# A minibinder against a bacterial TlpA family disulfide reductase

The surface this binder covers, on a bacterial TlpA family protein disulfide reductase, is built mostly from loops. They present a tryptophan beside a cysteine and a pair of prolines, and nearby an exposed phenylalanine, lysine and phenylalanine in a row.

Target sequence: MGVNDKAPDFSVVTDSGRRISRSDFGGRLLVLNFWATWCPPCLEEIPSLEELHKRLSAAGVVVLGISVDNDAEAYRRFLEQARVSFLTARDPEARIASRYGTFKFPETYLIDRHGRVREKIIGTADWTEPELFERVRRLSGET

Starting binder, 63 residues: MIKILLSEAPEEIRERFEELVERAKRVYGAENVGGPYDVLFDPENNVFFQFSGDTVYVLIPPR

This is the structural model for those sequences.
């Protein structure tokens, strides 16, 4: 998956029961994160992803965490304990990650309002680090 | 989730791991691959490889 490529479609049922697709985020910047509860480097960035969500949701940034956990109870327990409030869904067969060509976890895609991949962040990140935070904010403001 | 040692995995899986590591090194830089708890994903086989010290585990999700 290269920069400026059209992001692959997906459809997933969120933990709240709502079906969503990539196109549902038209007009907004999508921060699409692939993770699992058994992946320590994935968990390391969850707090800063939550902070990004809280600070930029009103600016048109949507954070969506797609977990590949097969253990639904471990997944639910972690989200509750970590007080995750951004959108989450499980993809236990890793179909979405597979379609995106992700081969290292965690990996996060910044998908602009027109559905194009603007950046792929490989590995653990601090989403509150000033340069990364401003890049996300700047992308969310583009017309 | 079935978890086995890479050293005990079928030869095909071990060869696939080596291919993924080489690709990851080219994409991410060699210094950024193989660290503690590093996780690689093989989408063709739906298999994960997790580094744990000097050991690598193969994680095989249930069908």
């Amino acid at each position: 998956m290269g920069v400026n490529d059209k992001a692959p479609d997906f459809s997933v049922v969120t933990d709240s029961g709502r079906r969503i697709s990539r196109s549902d985020f038209g007009g907004r910047l999508l921060v699409l994160n692939f993770w699992a509860t058994w992946c320590p480097p994935c968990l390391e960035e969850i707090p800063s992803l939550e902070e990004l969500h809280k600070r930029l949701s009103a600016a048109g940034v949507v954070v969506l965490g797609i977990s590949v956990d097969n253990d639904a109870e471990a997944y639910r327990r972690f989200l509750e304990q970590a007080r995750v409030s951004f959108l989450t869904a499980r993809d236990p067969e890793a179909r979405i990650a597979s379609r995106y060509g992700t081969f290292k976890f965690p990996e996060t895609y910044l998908i602009d309002r027109h559905g194009r991949v603007r950046e792929k962040i490989i590995g653990t990140a601090d989403w509150t680090e000033p340069e990364l935070f401003e890049r996300v904010r700047r992308l969310s403001g583009e017309t | 989730m079935i978890k086995i040692l890479l050293s005990e995995a079928p030869e095909e899986i071990r060869e696939r791991f080596e291919e993924l590591v080489e690709r990851a090194k080219r994409v991410y830089g060699a210094e950024n691959v193989g660290g503690p708890y590093d996780v690689l994903f093989d989408p063709e086989n739906n298999v994960f490889f997790q580094f744990s010290g000097d050991t690598v585990y193969v994680l095989i999700p249930p069908r």

The binder lays its second strand along the target's Phe103–Phe105 segment, with backbone hydrogen bonds from binder Val39 to target Phe105 and from binder Phe41 to target Phe103. Binder Asp38 forms a salt bridge with target Lys104. On one side, the binder's first helix covers target Phe103 and reaches Ile122; on the other, its sheet and N-terminus gather around target Trp38.

All the structures and binding outcomes here come from computation, and none has been measured. Each design is made from the best one so far, the incumbent, and compared with it.

## The flanks of the paired strand

The R23E+Q50M mutant should bind the target more avidly than the starting design. In the binder's first helix, Glu23 lies against target Phe103 as arginine did. In the third strand, Met50 gives up the glutamine's hydrogen bond to the target Trp38 backbone and only grazes Trp38 and Pro40. Elsewhere, binder Leu20 reaches Phe103 and binder Asn32 gains a backbone hydrogen bond to Lys104. The helix side may be seating better, though neither mutation can be credited alone. Both are carried forward.

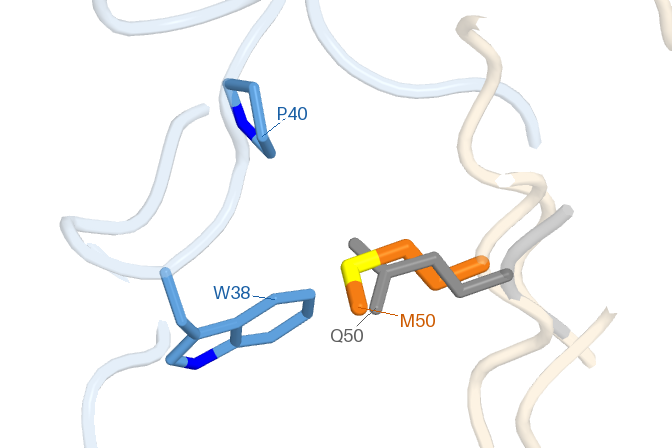
Q50M beside target Trp38 and Pro40, with the old side chain in gray, the new one in orange and target residues in blue. In every panel, a dashed line is a polar contact in that particular model; the description keeps to bonds found in a majority of the models.

The modeled complex suggests that L40M+P62T loosens binding greatly. Binder Leu40, in the paired strand, rests against target Lys104, and Pro62, near the C-terminus, against target Asn70. Their replacements make only glancing contact, the pose shifts, and binder Val27 leaves Phe103. Flexible methionine may brace the strand less well than branched leucine, but the lost proline could also matter. The incumbent stays.

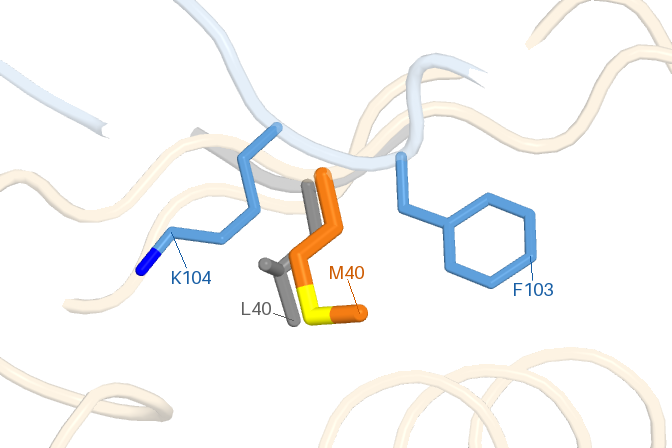
L40M with target Phe103 and Lys104.

Predicted binding strength for the M1Y variant is lower than for the incumbent. The binder's N-terminal methionine touches target Trp38; tyrosine keeps that contact and adds Asn70. The contacts do not explain the decline, and Met1 is retained.

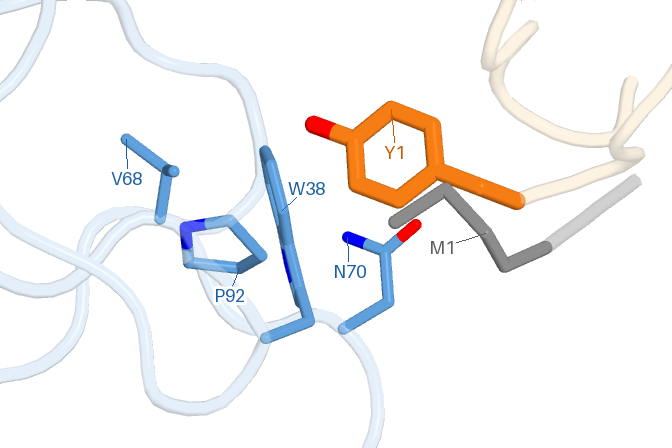
M1Y among target Trp38, Val68, Asn70 and Pro92.

With Y37F, binding is expected to be essentially unaffected. Binder Tyr37, in the second strand, sits against target Pro41, and phenylalanine touches both Pro40 and Pro41. Aromatic rings stack well on proline, so the ring probably does the work and the hydroxyl adds little. With nothing gained, the tyrosine stays.

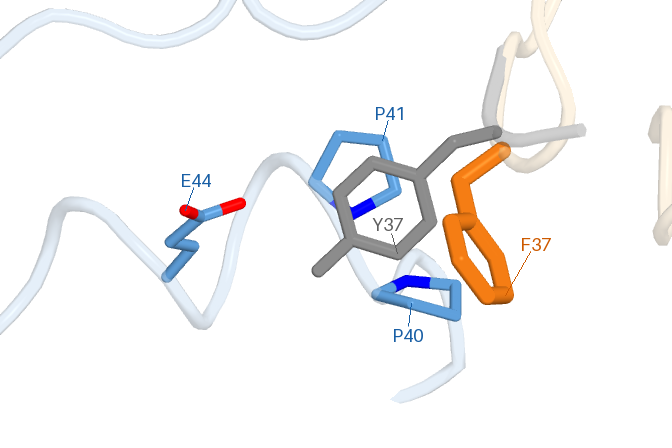
Y37F near target Pro40, Pro41 and Glu44.

## Around target Ala94, Ser98 and Phe105

The next change is F41R, and the predicted outcome is a large improvement. Phe41, in the binder's paired strand, contacts target Ala94, Phe103 and Phe105. Arginine keeps the backbone bond to Phe103 and still lies along Ala94 and Phe105, while adding hydrogen bonds to Ser98 and the Glu93 backbone. This site apparently suits a long side chain with a greasy stem and a tip that donates hydrogen bonds, which a phenyl ring cannot do. Binder Tyr28 also gains a bond to the Lys104 backbone, although binder Phe48 loses touch with Phe105. Arg41 joins the incumbent.

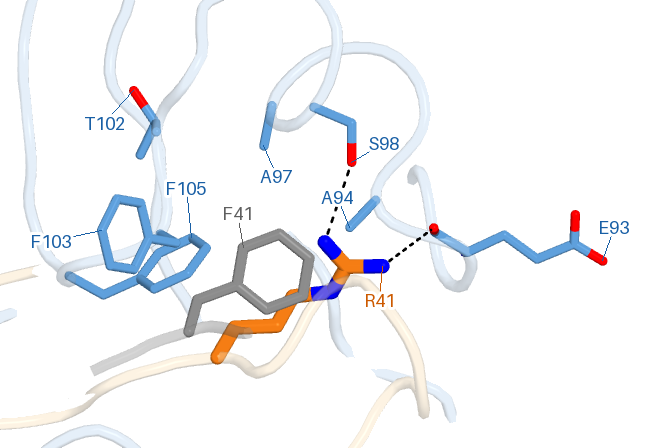
F41R with target Glu93, Ala94, Ser98, Phe103 and Phe105.

The K3E+F48Y mutant should bind more tightly than the incumbent. Position 3, in the binder's first strand, makes no steady target contact as lysine or glutamate. In the third strand, Tyr48 keeps the phenylalanine's contacts with target Trp38 and Val68 and recovers Phe105. Fuller packing in this aromatic patch is a plausible cause, but an effect of the charge reversal cannot be excluded. Both mutations are kept.

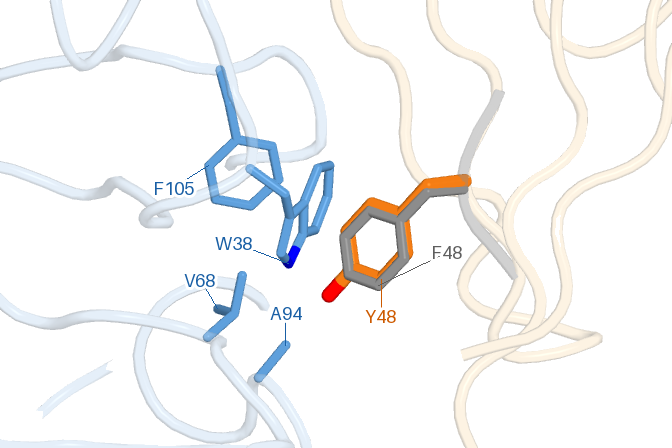
F48Y with target Trp38, Val68, Ala94 and Phe105.

## Along the target's Phe103–Phe105 segment

Modeling suggests that Y28L weakens binding severely. Tyr28, in the binder's first helix, lies against target Phe103, Lys104, Glu107 and Ile122, and hydrogen-bonds to Glu107 and the backbone of Phe103 and Lys104. Leucine preserves most of the packing but none of those bonds. Binder Arg41 also moves away from Glu93 and Ala94, toward Ala97 and Thr102. Hydrophobic bulk alone is evidently not enough here, and Tyr28 stays.

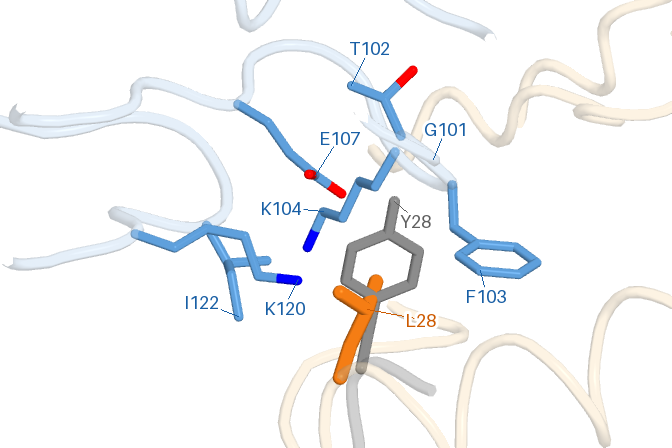
Y28L with target Phe103, Lys104, Glu107 and Ile122.

Binding for the E23R+R41F variant, which restores two starting residues, is computed to be far weaker than for the incumbent. Binder position 23 touches target Phe103 either way. Phe41 keeps the nonpolar contacts and strand pairing but loses the bonds to Glu93 and Ser98. Binder Tyr28 loses its bonds to the target backbone, and binder Asn32 slips off Ile122. This agrees with the earlier gain from F41R alone, though position 23 may contribute. Neither reversion is adopted.

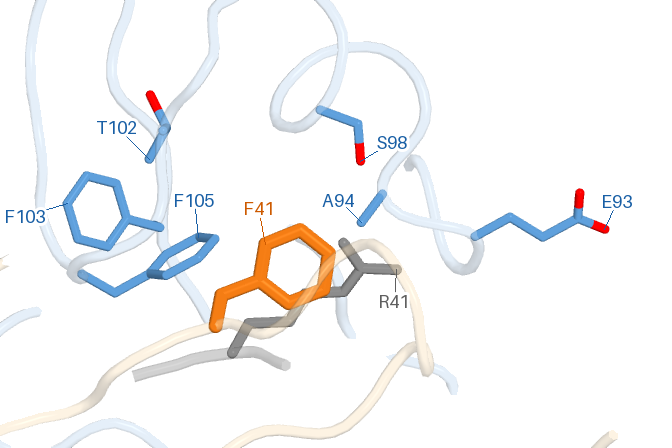
R41F with target Glu93, Ala94, Ser98, Phe103 and Phe105.

V39K is expected to diminish binding drastically. Binder Val39 sits in the middle of the paired strand, against target Trp38, Cys39 and Phe105, and bonds to the Phe105 backbone. With lysine, no reliable bound arrangement emerges, so there are no new contacts to read. A long, charged side chain is probably a poor fit for this snug, nonpolar spot. Valine remains.

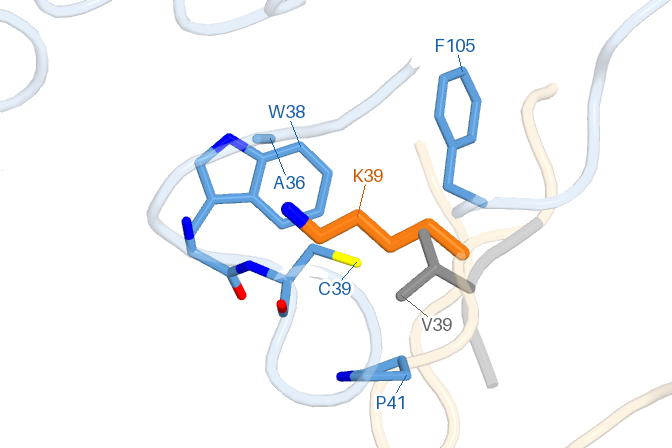
V39K, laid onto the incumbent's pose, with target Trp38, Cys39, Pro41 and Phe105.

For L20M+R41N, the prediction is a steep decline. Met20, in the binder's helix, meets target Phe103 as leucine does. Asn41 keeps the strand pairing and touches Trp38 and Phe105, but no longer reaches Glu93, Ala94 or Ser98. Binder Tyr48 loses Val68 and Phe105, and new contacts elsewhere apparently fail to compensate. Asparagine is polar but likely too short to stand in for arginine, although the methionine's share is unknown. Both mutations are dropped.

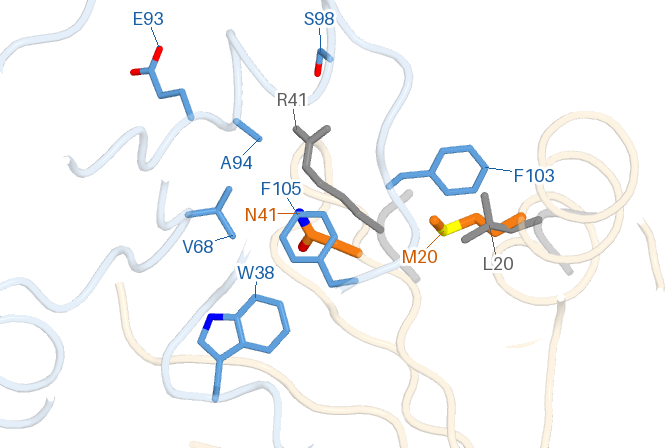
R41N and L20M, with target residues including Trp38, Glu93, Ser98, Phe103 and Phe105.

The A24F mutant should bind far less avidly than the incumbent. Binder Ala24 lies on the helix face that cradles target Phe103. Phenylalanine touches that ring too, and binder Pro43 gains a contact with it, but binder Leu20, Glu23 and Val27 all lose theirs. The small alanine seems to leave room for the target's ring, whereas a bulky residue holds the rest of the helix away. Ala24 is retained.

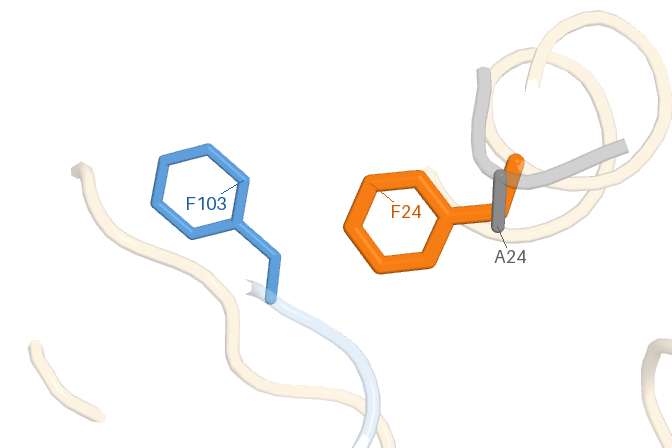
A24F against target Phe103.

## The Lys104 and Ile122 side, and positions off the interface

The model suggests that N32G+L40I loosens binding substantially. In the binder loop after the helix, Gly32 keeps the backbone bond to target Lys104 but lacks the asparagine's contact with Ile122. Ile40 touches Phe103 instead of Lys104. Binder Val27 leaves Phe103, and binder Tyr28 loses its bonds to the target backbone. A floppier loop or the altered branching at position 40 could each unsettle the helix, and this design cannot separate them. The incumbent is unchanged.

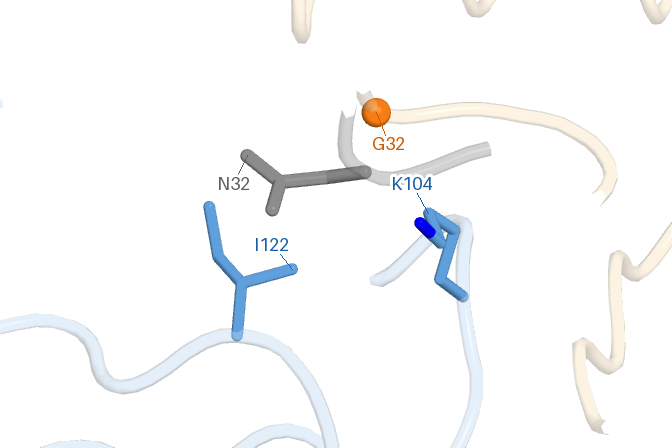
N32G with target Lys104 and Ile122.

Predicted binding for the L40E variant is far below the incumbent's. Binder Leu40 lies against target Lys104, so glutamate might seem a natural salt-bridge partner, yet the model finds no convincing complex. Leucine probably covers the lysine's aliphatic stem, where a carboxylate would be costly to bury, and binder Asp38 already supplies a countercharge. Leu40 stays.

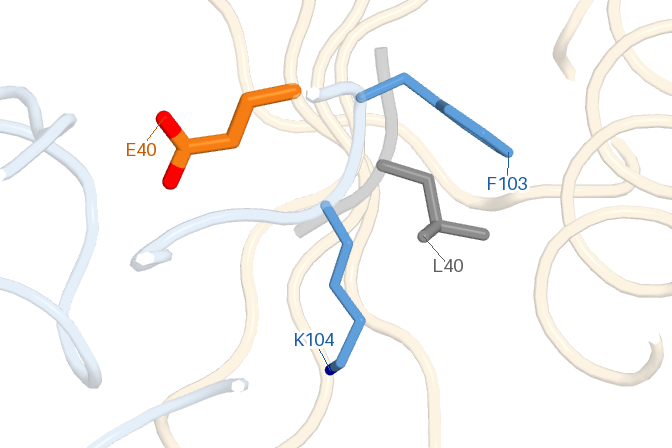
L40E, laid onto the incumbent's pose, with target Phe103 and Lys104.

Y28K is computed to diminish binding sharply. Of the binder tyrosine's contacts, lysine keeps only target Ile122, and it forms no salt bridge with Glu107. Binder Leu20 loses Phe103, and binder Asn32 loses both Lys104 and Ile122. Taken with Y28L, this suggests that the site needs the ring and hydroxyl together, so the tyrosine is kept.

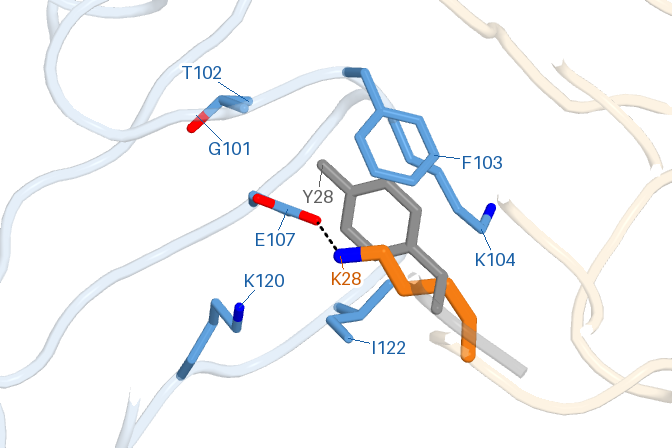
Y28K with target Phe103, Lys104, Glu107 and Ile122.

With N32L, the predicted outcome is a decline. In this binder loop, leucine makes the same backbone bond to target Lys104 and the same contact with Ile122 as asparagine, so the contacts offer no explanation. Asparagine may simply suit the loop's conformation better, and it remains.

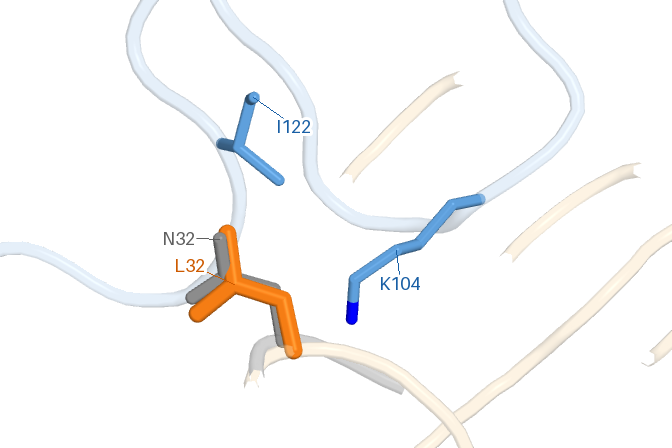
N32L with target Lys104 and Ile122.

The E18R+T55V mutant should bind about as well as the incumbent. Binder positions 18, in the first helix, and 55, in the fourth strand, have no lasting contact with the target before or after, which fits the neutral result. Neither mutation is carried forward.

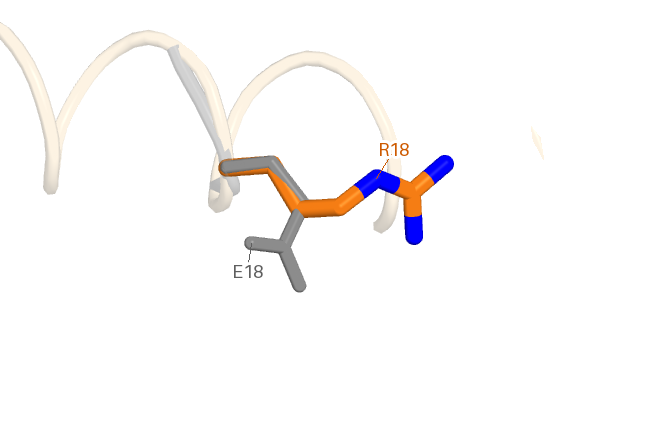
E18R, with no target residue close enough to be drawn.

## The complex as a whole

The best design overall is K3E+R23E+F41R+F48Y+Q50M. It is predicted to bind far better than the starting design, and its interface is modeled with confidence.

Final binder: MIEILLSEAPEEIRERFEELVEEAKRVYGAENVGGPYDVLRDPENNVYFMFSGDTVYVLIPPR

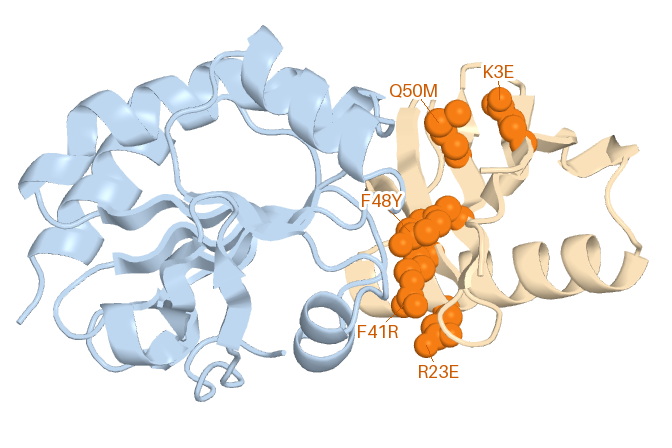
The whole final complex, with the target in pale blue, the binder in pale orange and the side chains that differ from the start as orange spheres.

The predictions favor a binder strand paired with the target's Phe103–Phe105 backbone. Along that strand, they favor compact, nonpolar Val39 against target Trp38, Cys39 and Phe105, Leu40 over target Lys104, and Arg41 reaching across Ala94 to hydrogen-bond with Glu93 and Ser98. Binder Asp38 pairs with Lys104, and either tyrosine or phenylalanine serves at binder position 37, against the target's prolines.

On the helix side, they favor a small residue at binder position 24 to accommodate target Phe103, tyrosine at 28 to combine packing with bonds to Glu107 and the target backbone, and asparagine at 32. Around target Trp38, binder Met1 fares better than tyrosine. Tyr48 and Met50, like Glu3 and Glu23, are supported only as members of pairs.

The predictions argue against lysine at binder position 39, glutamate at 40, bulk at 24, and giving up the hydrogen-bonding reach of Tyr28 or Arg41. Even conservative replacements of Leu40 appear risky, though they were tried only alongside other mutations.